The starting design was a 63-residue minibinder that lay against its target, a GNAT-family acetyltransferase from Pseudomonadaceae, using its first two helices. All structures and outcomes described here were predicted by computation, and none was checked by experiment.

Target sequence: MPVVVELLGPNLTEQDRQDLLKIYADAPEGLLTSEQSITTLIEQASQATHLLGARFNSRLLGAAVLKPEATHWTLSHLCVRALTRRRGVGSRLLDEATRLATEAGFPLQLQGVRNELGVLALIERAQKA

Starting binder sequence: NPSSGEGKISAPELMKMIFEVMLKKKSKRIRRKAAKLPAEVSQNPSPETVAILHKELMKLANQ

On binder helix 1, F19, M22 and L23 covered a largely hydrophobic patch that included target L7, W73 and L100, while M15 and K16 reached the target loops at T49 and G9. On helix 2, R31 and R32 met target E103, A35 rested against target A104, and P38 lay on target P68 and W73.

The first variant combined K16R with P38I and was predicted to be strongly advantageous. The lysine had touched target L7 and hydrogen-bonded to the backbone of G9. Arginine kept those contacts, lay against target G9, P10 and T49, and added hydrogen bonds to the backbone of L8 and S46. Its guanidinium group can donate in several directions, which suits exposed backbone carbonyls. Isoleucine met the same target residues as proline. Arginine therefore offered the likelier explanation, although the swaps came together. Both were carried forward.

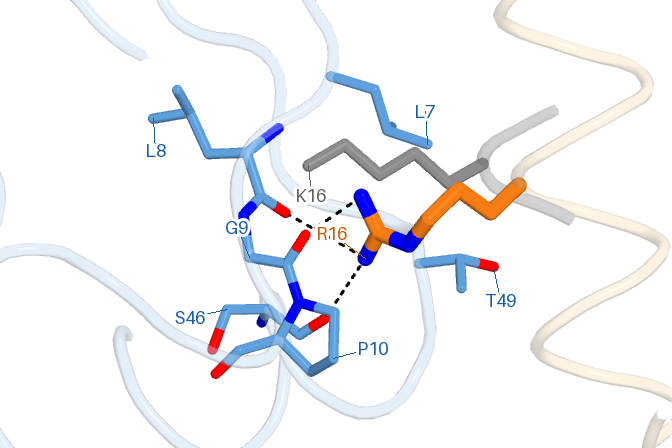
K16R beside target L7, L8, G9, P10, S46 and T49, with the old side chain in gray, the new one in orange and target residues in blue. Dashes in these pictures mark polar contacts in a single prediction; a bond that most other predictions lack is treated as absent in the text.

Pairing M22W with A39I was predicted to be severely damaging relative to this new best design. Binder M22 had rested on target L100 and made a backbone hydrogen bond to R99, whereas A39 on helix 2 had no consistent partner. The variant could not be placed reliably on the target. An indole may have been too bulky for the methionine site, but its effect was not isolated.

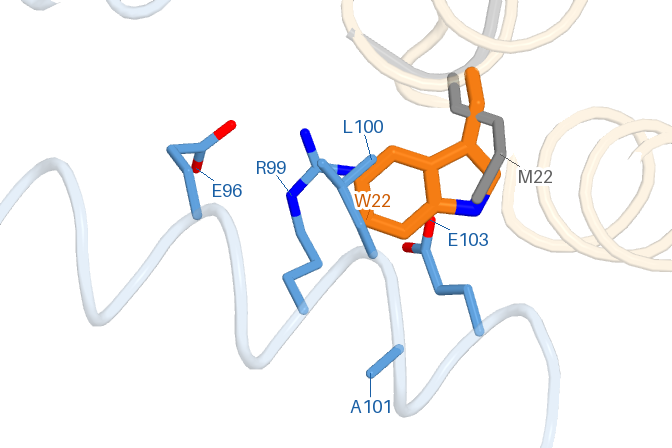
M22W laid onto the earlier design's pose, near target R99, L100 and E103.

The swaps F19E and R31Q were together predicted to do heavy damage. Binder F19 had sat among target L7, W73 and L100, and R31 had formed a salt bridge with target E103. No dependable binding mode emerged. Putting a carboxylate in a hydrophobic site and neutralizing a salt-bridge partner could each have been costly.

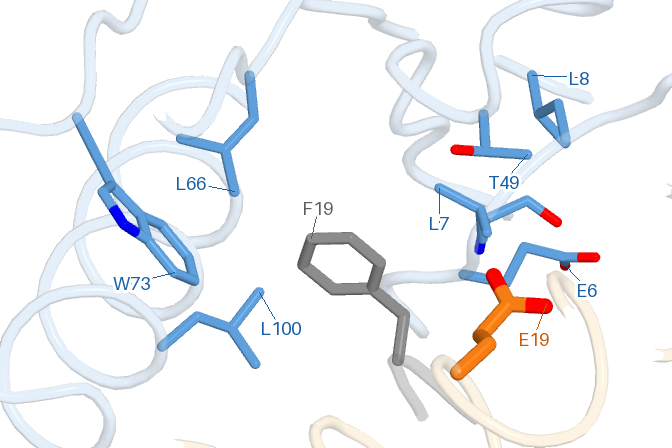
F19E superimposed on the earlier pose, among target L7, W73 and L100.

For R32H with A35W, the prediction was also strongly damaging. The original helix 2 residues had touched target E103 and A104, respectively, and the new arrangement was uncertain. Tryptophan may not have fitted where alanine approached the target helix, and histidine lacks the reach of arginine.

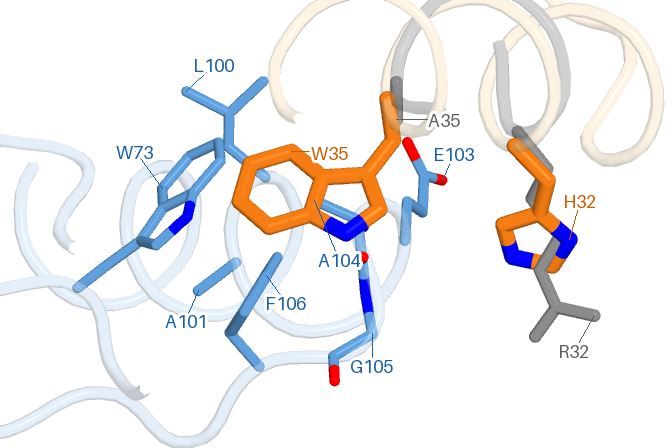
A35W and R32H laid onto the earlier pose, facing target E103, A104 and F106.

A variant carrying K28E and R31K was predicted to be very damaging. On helix 2, K28 had only grazed target E103, while R31 had paired with it despite the positive charge of target R99 nearby. The new contacts could not be assigned with confidence. Glutamate may have repelled E103, or lysine may have failed to reproduce the geometry of arginine.

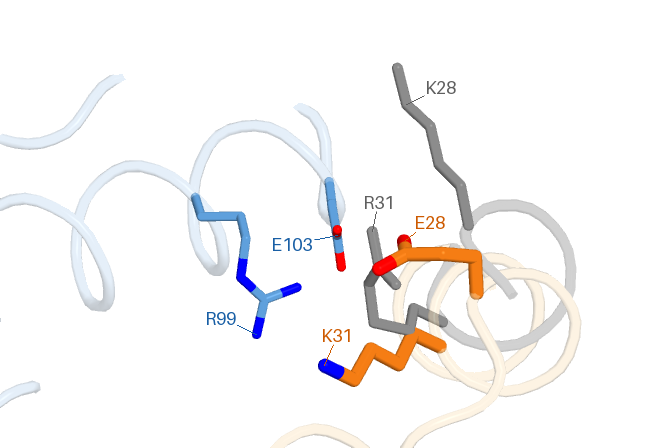
R31K and K28E beside target R99 and E103.

On its own, R16T was predicted to be severely damaging. Threonine still touched target L7, but lost the contacts with G9, P10 and T49 and the hydrogen bonds to the target backbone. Because I38 remained, this variant showed that the arginine itself mattered in the model, probably through its length and hydrogen-bond donors.

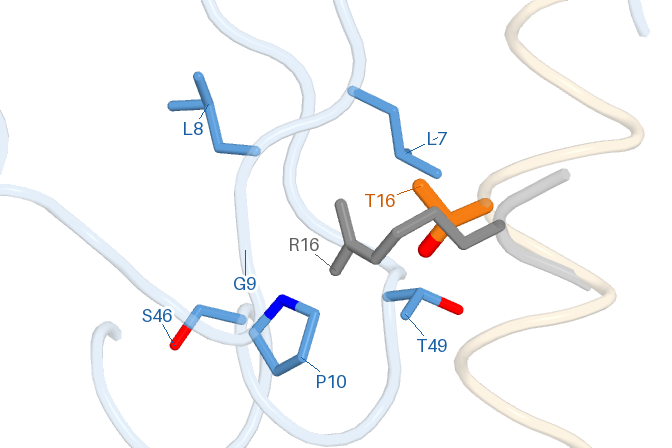
R16T with target L7, L8, G9, P10, S46 and T49.

The single swap A35G was predicted to be advantageous. Without its methyl group, this helix 2 position only brushed target A104, but binder M22 gained contact with target E103, and binder A39 with target F106. Glycine usually costs a helix some stability, so the benefit may have come from letting the neighbouring surfaces settle closer. G35 joined R16 and I38 in the best design so far.

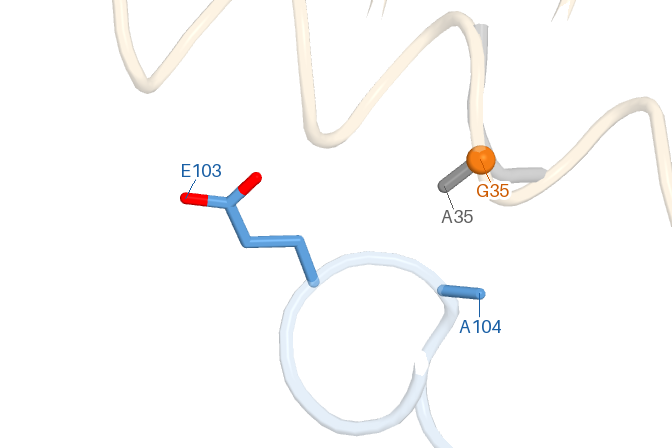
A35G opposite target E103 and A104.

Against that design, M22I was predicted to be strongly damaging. Methionine had lain across target L100 and E103, with its backbone hydrogen bond to R99, and the isoleucine variant had no well-defined placement. Both residues are hydrophobic and similar in size, suggesting that the site favored a flexible, unbranched shape.

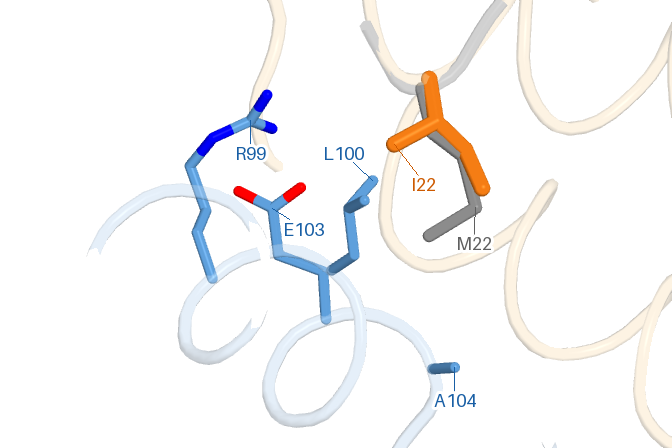
M22I overlaid on the earlier pose, with target R99, L100, E103 and A104.

Combining M22R with L23S was predicted to cause major damage. Both original helix 1 residues had touched target L100, and L23 had also met target E6. The model gave no trustworthy complex, plausibly because a charged residue and a small polar one made poor cover for a hydrophobic surface.

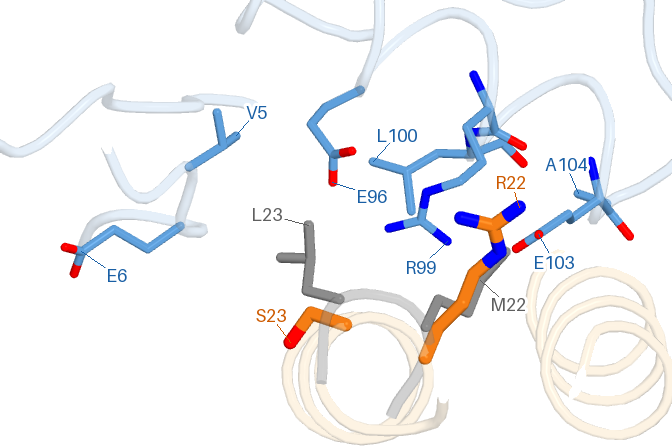
M22R and L23S laid onto the earlier pose, near target E6, R99, L100 and E103.

The charge reversals R31E and K36E were predicted to be highly damaging. Binder R31 had supplied the salt bridge to target E103, while K36, also on helix 2, had made only glancing contact with target A104. The binder's position became uncertain. Repulsion from E103 was a reasonable explanation, though the two swaps were not separated.

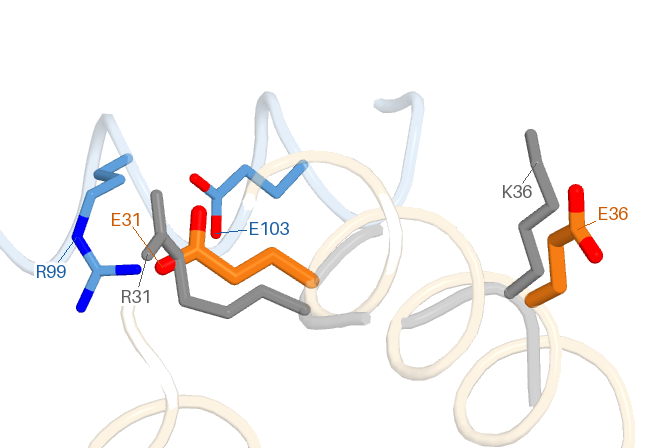
R31E and K36E superimposed on the earlier pose, beside target R99 and E103.

R32Y alone was predicted to be damaging. Arginine had rested against target E103, whereas tyrosine hardly reached it. A flexible, positive side chain probably suited this acidic neighbour better than a neutral ring did.

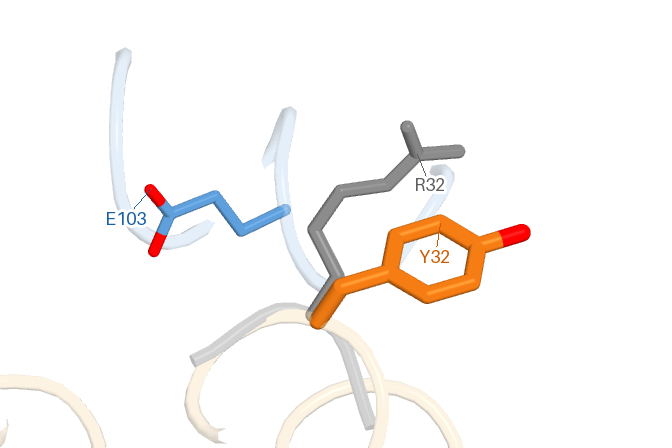
R32Y next to target E103.

When M22Y was paired with L23V, the result was predicted to be severely damaging. The methionine had contacted target L100 and E103, and the leucine target E6 and L100, but no reliable contacts could be read for their replacements. A rigid ring beside a shortened, beta-branched residue may have spoiled the fit around L100.

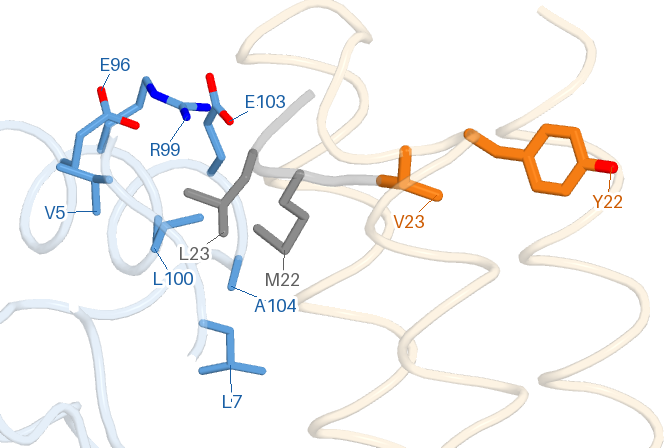
M22Y and L23V laid onto the earlier pose, near target V5, L7, L100 and E103.

P12Q together with R16E was likewise predicted to be very damaging. On helix 1, P12 had only skimmed target Q47 and T49, while R16 had touched target L7, P10 and T49 and bonded to the backbone of G9 and S46. The variant found no convincing orientation. A glutamate side chain cannot donate those hydrogen bonds, making it the likelier cause.

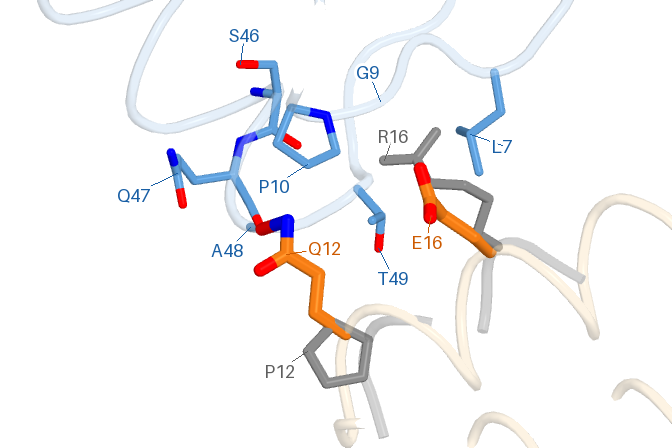
R16E and P12Q with target L7, G9, P10, S46, Q47 and T49.

Made singly, M22Y was predicted to be strongly damaging. The methionine contacts with target L100 and E103 gave way to an unresolved interface even with binder L23 intact. Tyrosine was thus enough to do the harm, in keeping with a preference for a slender, flexible side chain.

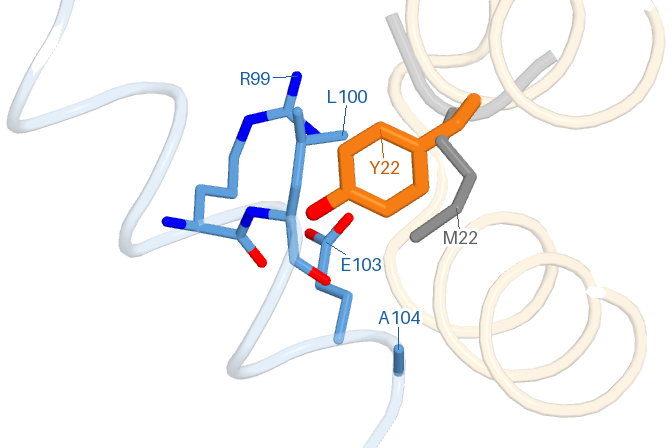
M22Y overlaid on the earlier pose, beside target R99, L100, E103 and A104.

Heavy damage was also predicted for F19W with R32Q. Phenylalanine had occupied the site between target L7, W73 and L100, arginine had met target E103, and the variant could not be positioned with confidence. The larger ring may have crowded its site, although the loss of positive charge could have contributed.

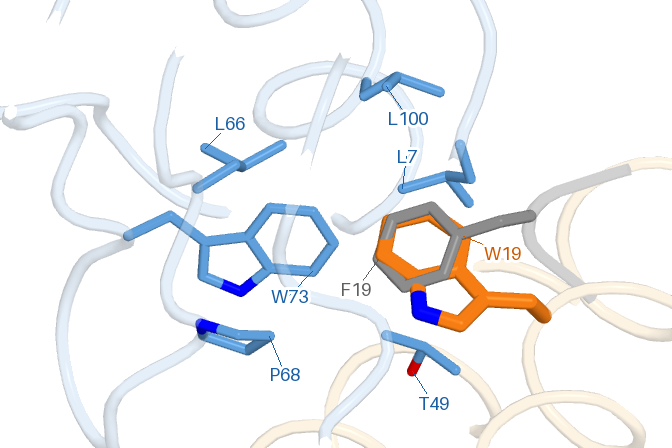
F19W among target L7, L66, P68, W73 and L100.

The swap F19V was predicted to be damaging. Valine kept target L7 and picked up H50, but lost W73 and L100. Elsewhere, binder E20, M22 and R31 gained contacts with target L7, A104 and R99, respectively. These apparently did not make up for a ring that spanned the hydrophobic patch.

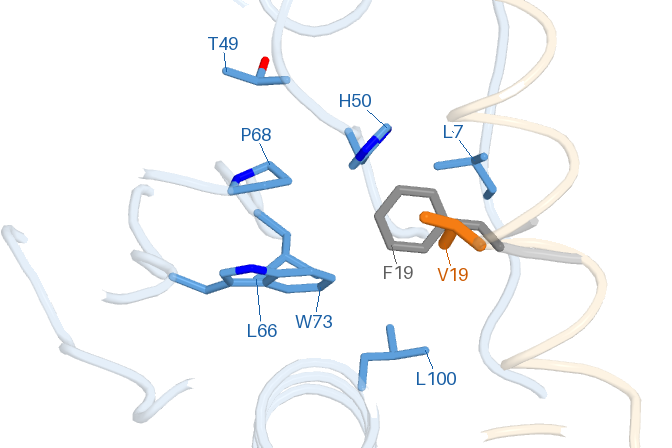
F19V with target L7, H50, W73 and L100.

Introducing S4L with F19Y was predicted to be advantageous. Tyrosine retained the contacts with target L7, W73 and L100, and binder position 4, in a loop, had no persistent contact before or after. The contacts therefore did not explain the gain, and neither swap could be credited alone. Both entered the best design so far.

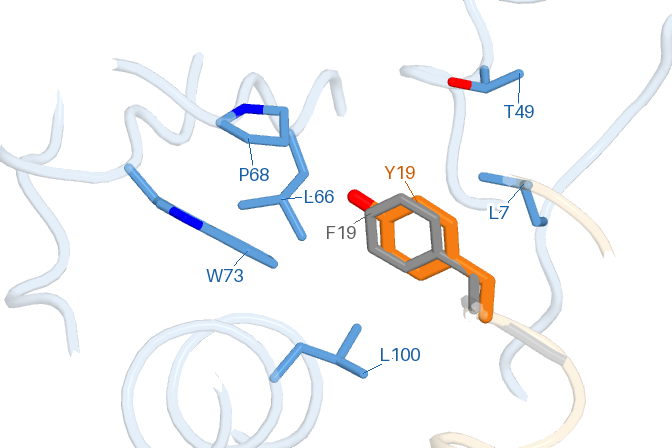
F19Y among target L7, T49, W73 and L100.

On that background, Y19M with L23H was predicted to be severely damaging. Tyrosine had bridged target L7, W73 and L100, and leucine had lain against target E6 and L100. The modelled complex became unreliable, perhaps through loss of the aromatic surface at position 19, greater polarity at position 23, or both.

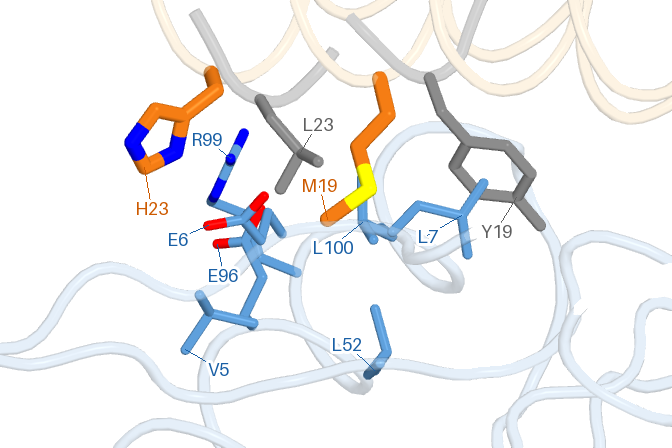
Y19M and L23H near target V5, E6, L7 and L100.

L23K by itself was predicted to be highly damaging. Lysine exchanged the packing against target E6 and L100 for a hydrogen bond to the backbone of V5. Binder R16 also lost its hydrogen bond to target L8 and its contacts with G9 and P10, suggesting that the leucine helped seat helix 1 as a whole.

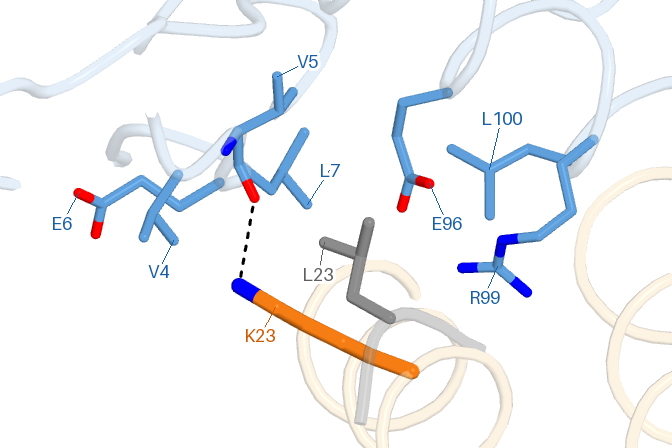
L23K beside target V5, E6, L7 and L100.

The best design overall carried S4L, K16R, F19Y, A35G and P38I, a combination predicted to be strongly advantageous over the start, with a confidently modelled interface.

Final binder sequence: NPSLGEGKISAPELMRMIYEVMLKKKSKRIRRKAGKLIAEVSQNPSPETVAILHKELMKLANQ

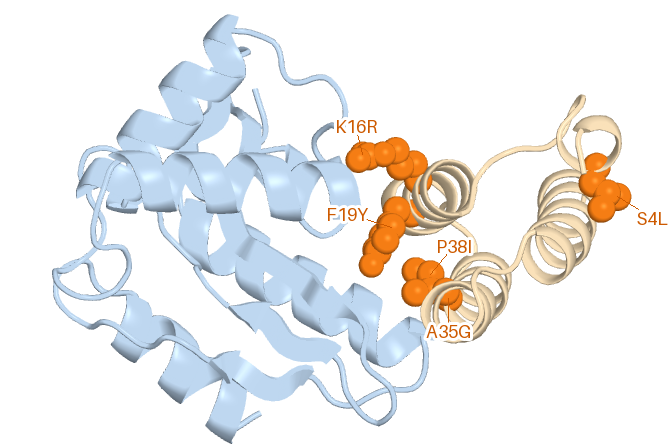
The whole final complex, with the target in pale blue, the binder in pale orange and side chains that differ from the start as orange spheres.

Taken together, the predictions favored a binder anchored through helix 1. They called for arginine at position 16 to reach the target backbone at L8, G9 and S46, and tyrosine or phenylalanine at 19 to span target L7, W73 and L100. Flexible methionine at 22 and hydrophobic leucine at 23 completed the cover over L100. On helix 2, they favored arginines at 31 and 32 beside target E103, although 31 was never changed alone, and glycine at 35 opposite target A104. Isoleucine at 38 was compatible with target P68 and W73, without a demonstrated benefit of its own.

The single swaps argued against a short residue at 16 or 19, a branched or aromatic one at 22, lysine at 23 and tyrosine at 32. The paired swaps, less conclusively, warned against bulk at 35, charge on the hydrophobic patch and acidic residues facing target E103.